# Minibinder design against an ArsR family regulator

The binder covers a mostly helical surface on an ArsR family transcriptional regulator from Hyphomicrobiales. Helices from both ends of the target chain present leucines, isoleucines and aromatic rings, interspersed with charged side chains. The 65-residue minibinder lays two helices across them.

Target sequence: MVENDIFRALADPTRRAIFEKLATGAMNASALREGMAISQPAMSQHLSVLRGAGLVREERQGRFVNYEVDPEGLAQIAQWLAKYRAYWPARIDALRDLLKGMDQ

Starting binder: SSSSPSSSERRRRILRVIRLARIRIAYAVMDARSEGASEEEIAARYEEAENRARRVIRRAIREAQ

The two are predicted to dock like this:
């Protein structure tokens, strides 16, 4: 199941940190490693797991490869959370609508 | 400063804050499930995380104005 892949991928604190960094913007593996105490092979393995779970995708930028959060992965997380949103009506979508009014 | 952020730049910055806040809601729910919390407790943890996320997002919107 896709949900199990996401849970497994994000059970690890290092992968959570990587995913959060990518939520701020696309970057290559060297930039991701800045400020993290992990080796290049470990970063490559973490990115492979995140990519396999559909959370991260590669983005070509000329000759270079950047990583970014996969919008489909975000949609699946949102879909999974919808169960709990039904208990408490989600207000984050209302804030997104407010942002659309700011777009000029 | 020589220029203010454009409307598009402010929107992109706020959208990144929303994205990160949603991810962190997911972490709170995942942690509660891994701890064996009941569905009712998981829903309460979701509400708490969602309220925190909402406060962060509203602050980001205020600071962008």
């Amino acid at each position: 199941m896709v949900e199990n892949d996401i849970f497994r991928a994000l059970a690890d604190p290092t992968r959570r940190a990587i995913f959060e960094k990518l939520a701020t913007g696309a970057m290559n593996a060297s930039a991701l490693r800045e400020g993290m105490a992990i080796s290049q092979p470990a970063m490559s393995q973490h990115l492979s797991v995140l990519r396999g779970a559909g959370l991260v995708r590669e983005e070509r930028q000329g000759r270079f490869v950047n990583y970014e959060v996969d919008p489909e992965g975000l949609a699946q997380i949102a879909q999974w959370l919808a169960k709990y949103r039904a208990y408490w009506p989600a207000r984050i979508d209302a804030l997104r609508d407010l942002l659309k009014g700011m777009d000029q | 400063s020589s220029s203010s952020p454009s409307s598009s730049e402010r929107r992109r910055r706020i959208l990144r804050v929303i994205r990160l806040a949603r991810i962190r809601i997911a972490y709170a729910v995942m942690d509660a499930r891994s701890e064996g919390a009941s569905e009712e407790e998981i829903a309460a943890r979701y509400e708490e995380a969602e309220n925190r996320a909402r406060r962060v997002i509203r602050r980001a919107i205020r600071e962008a104005q």

Every structure and outcome here reflects a computed view of the interface, and none comes from a lab measurement. Each trial makes one or two swaps in the current lead, meaning the best binder design up to that point.

## Trial 1

Arginine 19 goes to histidine and glutamate 50 to isoleucine. On the binder's first helix, Arg19 rests against target Ala23 and Leu74. On the second, Glu50 touches target Ile92 and hydrogen-bonds to the backbone of target Arg91.

With these swaps, the binder ends up with far worse predicted binding. His19 keeps only target Leu74, and Ile50 finds no lasting partner. A salt bridge from binder Arg22 to target Asp93 also disappears. Lost polar contacts may contribute, but neither swap can be singled out.

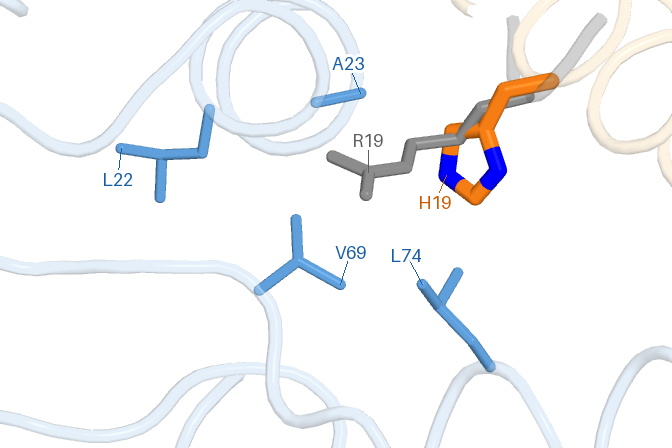
Arginine 19 to histidine, with the old side chain gray, the new one orange, and target Leu22, Ala23, Val69 and Leu74 blue. Here and below, any dashes link polar atoms that lie close in one sampled model; the text follows the consensus of the predictions, so the two can differ.

## Trial 2

Arginine 19 goes to glutamine and arginine 33 to histidine, both on the first helix. Arg19 touches target Ala23 and Leu74, while Arg33 pairs with target Glu3 and leans on Phe7.

This set is predicted to outperform the current lead, and both swaps carry forward. Gln19 keeps both neighbours and adds a hydrogen bond to the target's Ala23 backbone. His33 gives up the salt bridge and sits against target Phe7 and Trp80. An amide suits an exposed backbone and a ring suits an aromatic patch, so either could explain the gain.

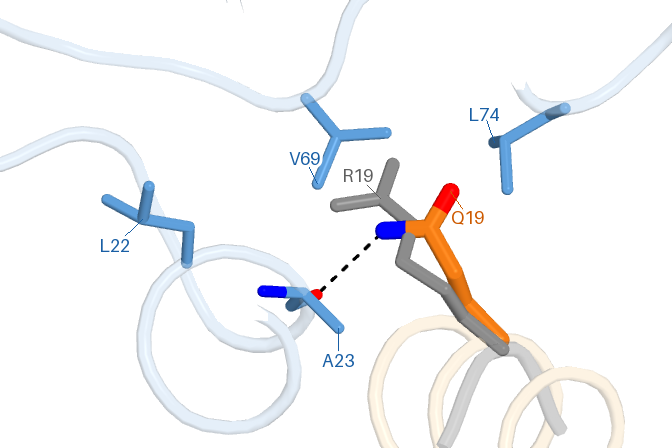
Arginine 19 to glutamine, beside target Leu22, Ala23, Val69 and Leu74.

## Trial 3

Arginine 22 goes to histidine. In the current lead, this first-helix arginine has no consistent target partner.

If the swap were made, binding would be expected to suffer. His22 only grazes target Leu81, and binder Glu50 loses a salt bridge to target Arg85. The contacts at position 22 alone do not explain the decline.

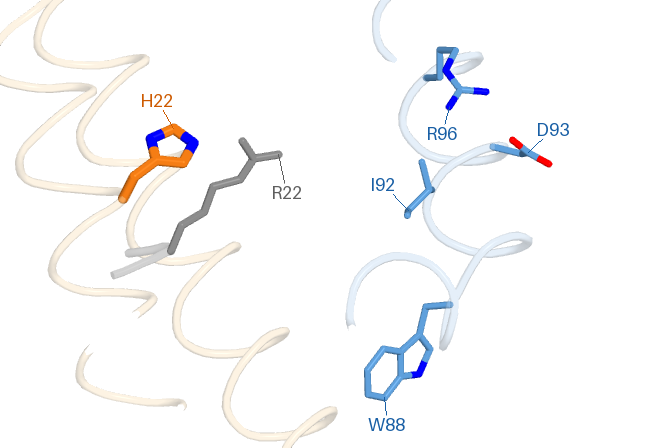
Arginine 22 to histidine, with target Trp88, Ile92, Asp93 and Arg96.

## Trial 4

Tyrosine 46 goes to alanine and arginine 54 to valine, both on the second helix. Tyr46 spans target Leu81, Tyr84, Arg85 and Trp88, while Arg54 lies near the like charge of target Arg91.

The prediction classes this mutant as affinity-reducing. Val54 settles against target Arg91, but Ala46 has no stable contact. Losing the broad aromatic surface plausibly outweighs any relief from charge repulsion, though the swaps are not tested apart.

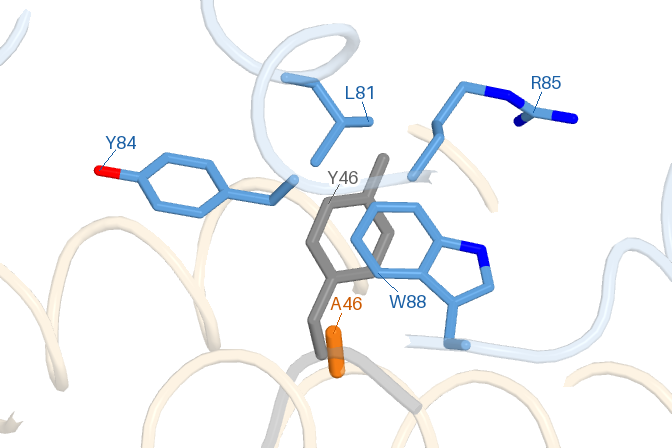
Tyrosine 46 to alanine, with target Leu81, Tyr84, Arg85 and Trp88.

## Trial 5

Glutamate 50 goes to tyrosine. In the current lead, Glu50 forms salt bridges with target Arg85 and Arg91 and touches Trp88.

This swap is expected to raise affinity for the target, and it carries forward. Tyr50 lies against target Arg91 and Leu95. Binder Arg22 and Ile25 now reach target Ile92, and binder Val29 reaches target Trp88, although binder Tyr46 leaves target Leu81, Tyr84 and Arg85. The long, flat ring probably covers leucine and the hydrocarbon stem of arginine well. Hydrophobicity alone may not be enough, since isoleucine fails to hold a contact here in trial 1.

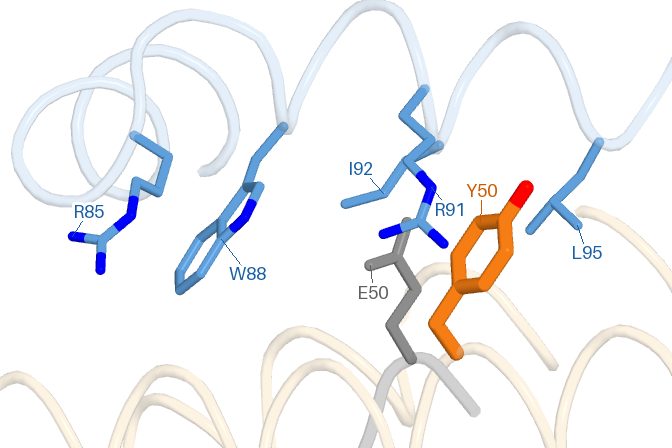
Glutamate 50 to tyrosine, with target Arg85, Trp88, Arg91, Ile92 and Leu95.

## Trial 6

Arginine 10 goes to tyrosine and tyrosine 46 to proline. Arg10, early in the first helix, brushes target Met102 and Asp103. Tyr46 now rests on target Trp88 and Ile92.

As for this pair, modelled binding ends up far worse. Tyr10 skims target Met102, Pro46 keeps only target Trp88, and binder His33 loses its packing against target Phe7 and Trp80. Proline lacks the backbone hydrogen that a helix needs for bonding, making it the likelier cause, though an unproven one.

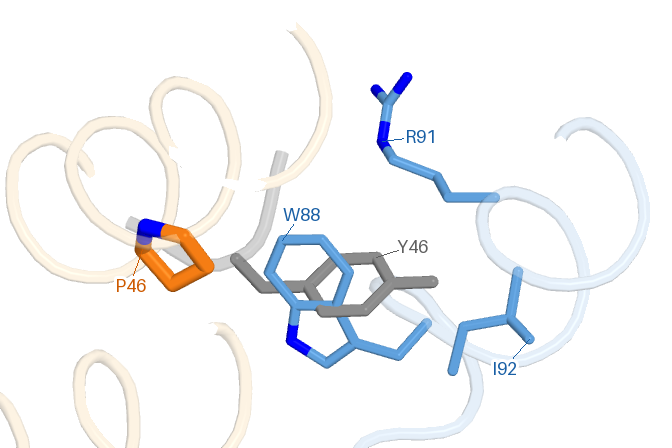
Tyrosine 46 to proline, beside target Trp88, Arg91 and Ile92.

## Trial 7

Alanine 43 goes to glycine. This second-helix alanine makes only glancing contact with target Arg85 and Trp88.

The variant is predicted to roughly match the current lead, which stays in place. Gly43 still grazes target Trp88, suggesting that the missing methyl group adds little to the interface.

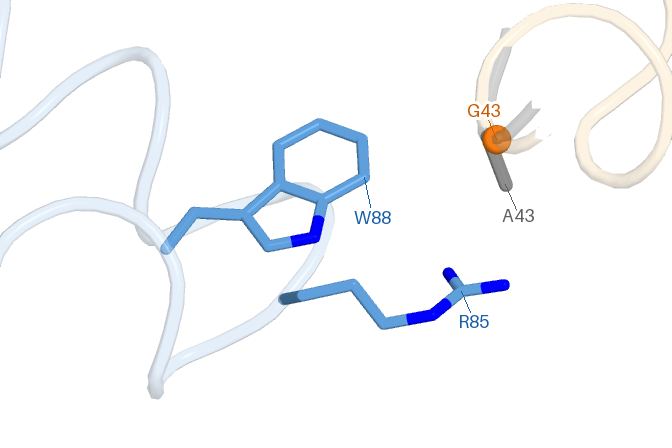
Alanine 43 to glycine, near target Arg85 and Trp88.

## Trial 8

Arginine 22 and tyrosine 27 both go to phenylalanine. Arg22 now touches target Ile92 and Asp93, close to the positive Arg96. Further along the first helix, Tyr27 lies on target Leu10, Arg16 and Glu20 and hydrogen-bonds to that arginine's backbone.

Making both swaps would probably compromise binding, according to the prediction. Phe22 moves to target Leu74, Ile77, Ala78 and Leu81. Phe27 keeps its neighbours and adds target Phe19, but has no hydroxyl for the hydrogen bond. Binder Ile14 and Leu15 also lose target Leu99. Either swap could be responsible.

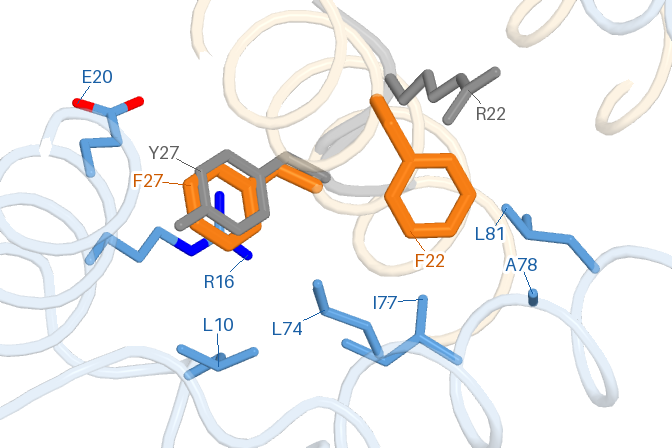
Tyrosine 27 and arginine 22 to phenylalanine, with target Leu10, Arg16, Glu20, Leu74, Ile77, Ala78 and Leu81.

## Trial 9

Arginine 22 goes to phenylalanine alone, replacing the side chain that touches target Ile92 and Asp93.

The mutant is computed to be affinity-reducing, so this swap is costly even with binder Tyr27 intact. Phe22 again meets target Leu74, Ile77, Ala78 and Leu81, while binder Ile25 loses target Ile92 and binder Val29 loses target Trp88. The ring seems to gain its hydrophobic patch at the expense of neighbouring contacts.

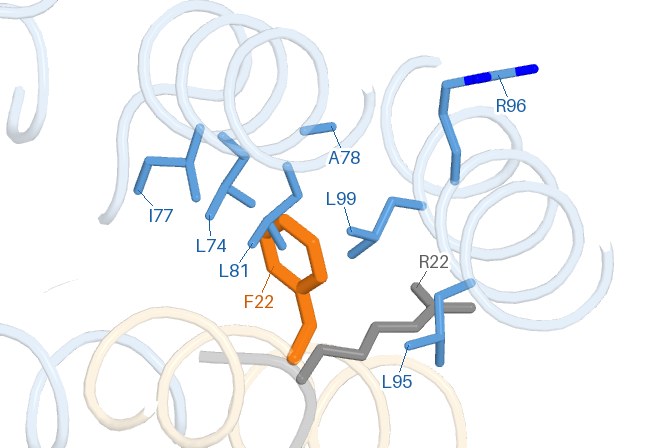
Arginine 22 to phenylalanine, with target Leu74, Ile77, Ala78, Leu81 and Arg96.

## Trial 10

Glutamate 39 goes to proline. Near the start of the second helix, Glu39 forms a salt bridge with target Arg85.

The swap is expected to lower affinity. Pro39 touches target Tyr87, but the salt bridge is gone, as is the one between binder Glu47 and target Arg91. New hydrogen bonds from binder Tyr46 and Tyr50 to the target backbone apparently do not compensate for those charge pairs.

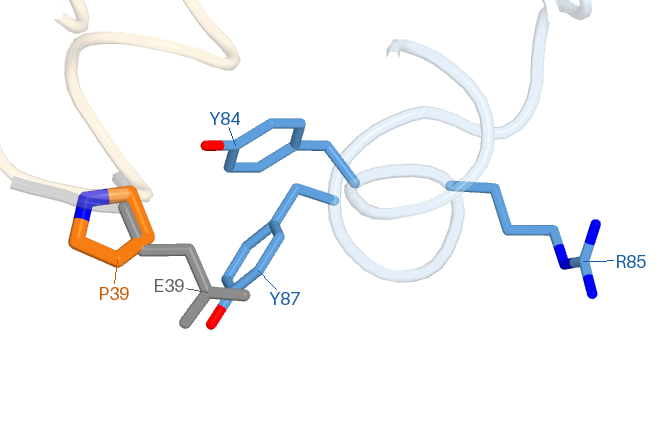
Glutamate 39 to proline, beside target Tyr84, Arg85 and Tyr87.

## Trial 11

Binder arginine 16 goes to asparagine, and tyrosine 50 returns to glutamate. The first-helix arginine touches target Thr24 and hydrogen-bonds to its backbone, while Tyr50 covers target Arg91 and Leu95.

Here the binder ends up with worse predicted binding. Asn16 preserves both interactions with target Thr24. Glu50 pairs with target Arg85, but the tyrosine's packing is lost, along with the contacts that binder Ile25 and Val29 gain in trial 5. That trial points to the reversal as the likely cause, leaving the effect of Asn16 uncertain.

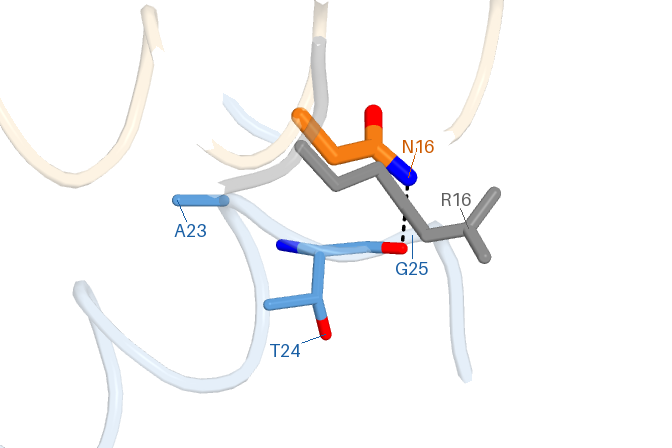
Binder arginine 16 to asparagine, beside target Ala23, Thr24 and Gly25.

## Trial 12

Arginine 22 goes to phenylalanine and valine 29 to alanine. Arg22 touches target Ile92 and Asp93. Val29, also on the first helix, nestles among target Trp80, Leu81, Tyr84 and Trp88.

This set is predicted to underperform the current lead by a wide margin. Phe22 occupies the same patch as before, and Ala29 reaches only target Trp80. The drop exceeds that for Phe22 alone, suggesting that valine's branches help fill this aromatic cluster.

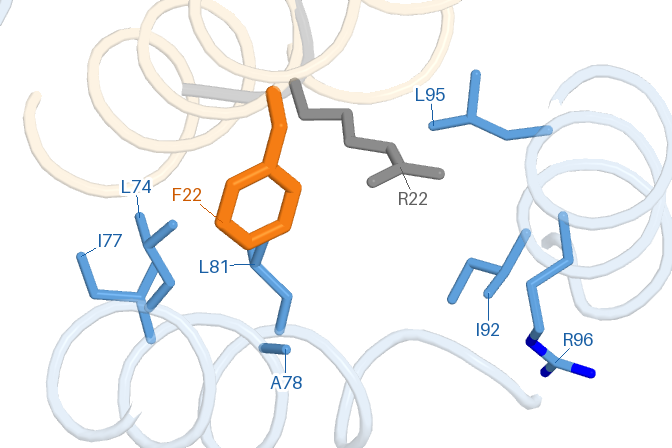
Arginine 22 to phenylalanine, with target Leu74, Ile77, Ala78, Leu81 and Ile92.

## Trial 13

Glutamate 47 goes to glycine and arginine 54 to valine. On the second helix, Glu47 pairs with target Arg91 and Arg54 leans on target Leu95.

If both were swapped, modelled binding would be severely compromised. Val54 retains target Leu95, whereas Gly47 merely brushes target Trp88. The lost salt bridge and a more flexible helix could explain this. However, Val54 also appears in the decline of trial 4 and may share the cost.

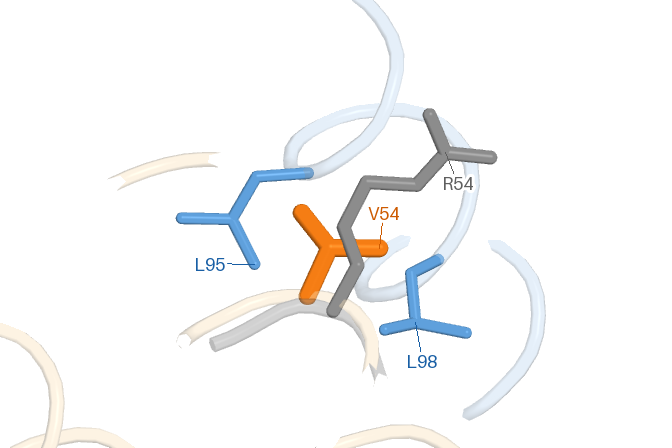
Arginine 54 to valine, near target Leu95 and Leu98.

## Trial 14

Arginine 22 goes to tyrosine. The arginine lies against target Ile92 and Asp93, near Arg96.

The prediction classes this mutant as strongly affinity-reducing. Tyr22 keeps target Ile92 but loses Asp93, while binder Val29 and Arg54 lose target Trp88 and Leu95, respectively. Histidine, phenylalanine and tyrosine all fall short here, so the site may prefer a flexible, charged chain to a ring. The contacts do not show why tyrosine's drop is so large.

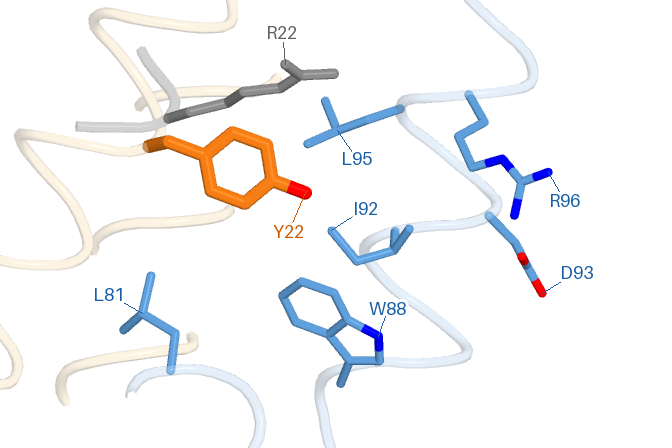
Arginine 22 to tyrosine, with target Trp88, Ile92, Asp93, Leu95 and Arg96.

## Trial 15

Arginine 11 goes to leucine. Early in the first helix, Arg11 lightly touches target Leu99 and Met102.

This swap is expected to reduce affinity. Leu11 holds no lasting contact, and binder Ile14 and Leu15 slip off target Leu99. The arginine may help position this end of the helix despite making little contact itself.

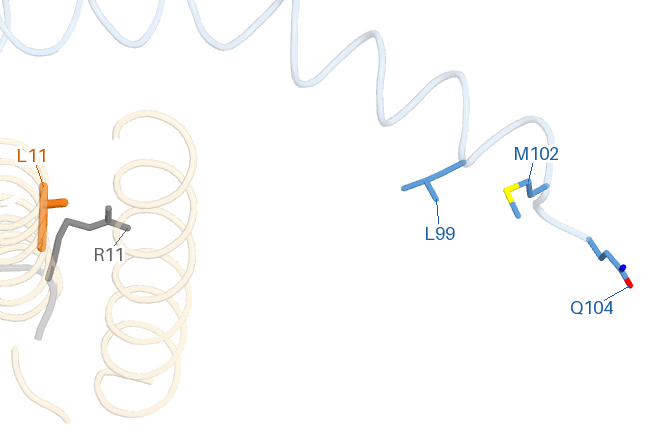
Arginine 11 to leucine, near target Leu99, Met102 and Gln104.

## Trial 16

Isoleucine 42 goes to aspartate. This second-helix isoleucine rests against target Tyr84.

With aspartate, computed binding ends up far worse. Asp42 still touches target Tyr84 and even adds a hydrogen bond to it. The likely cost is partly burying a charge beside an aromatic ring, which a hydrogen bond may not repay. Aspartate is also a poorer helix former.

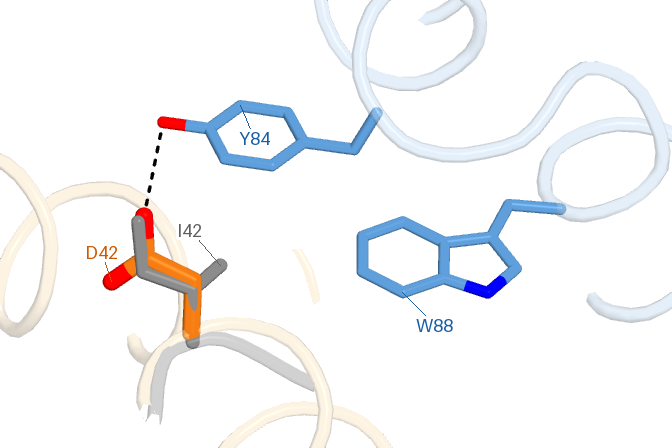
Isoleucine 42 to aspartate, beside target Tyr84 and Trp88.

## Trial 17

Isoleucine 18 goes to arginine and glutamine 19 to threonine. On the first helix, Ile18 lies against target Arg96 and Leu99, and Gln19 hydrogen-bonds to the target's Ala23 backbone.

The pair is predicted to underperform the current lead. The binder shifts on the target, Arg18 has no regular partner, and Thr19 trades the hydrogen bond for contact with target Leu74. Repulsion from target Arg96 and threonine's shorter reach are both plausible causes.

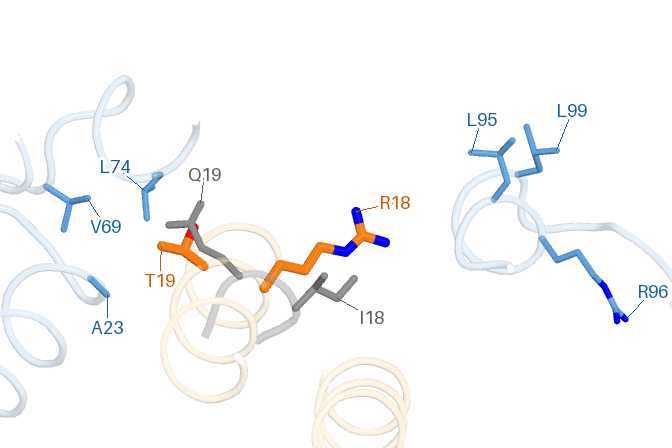
Isoleucine 18 to arginine and glutamine 19 to threonine, with target Ala23, Leu74, Arg96 and Leu99.

## The best design

The best design combines arginine 19 to glutamine, arginine 33 to histidine and glutamate 50 to tyrosine. It is predicted to bind better than the starting design, and its interface is modelled with confidence.

Final binder: SSSSPSSSERRRRILRVIQLARIRIAYAVMDAHSEGASEEEIAARYEEAYNRARRVIRRAIREAQ

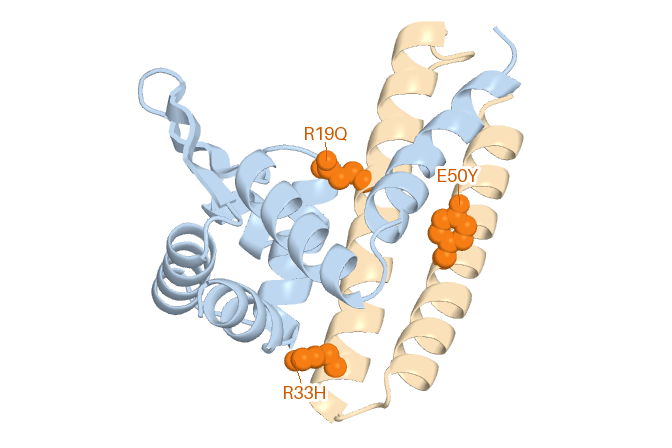
The final complex, with the target pale blue, the binder pale orange and the side chains that differ from the start as orange spheres.

## What this target wants from a binder

The predictions favor well-fitted nonpolar packing along the target's C-terminal helices. The clearest support is for binder Tyr50 over target Arg91 and Leu95, the branched Val29 among target Trp80, Tyr84 and Trp88, and the hydrophobic Ile42 against target Tyr84. Paired swaps also suggest keeping an aromatic ring at binder position 46 and an aliphatic chain at 18.

Around this core, the predictions favor glutamates at binder positions 39 and, less certainly, 47, facing target Arg85 and Arg91. They also favor arginines at binder positions 11 and 22. Binder Gln19 and His33 are supported as a pair, with the amide at the target's Ala23 backbone and the ring against target Phe7 and Trp80.

They disfavor rings at binder position 22, aspartate at 42, smaller side chains in the aromatic cluster, and the prolines tried in the second helix. A new local contact is not enough to justify a swap, since several come with lost packing elsewhere and weaker predicted binding.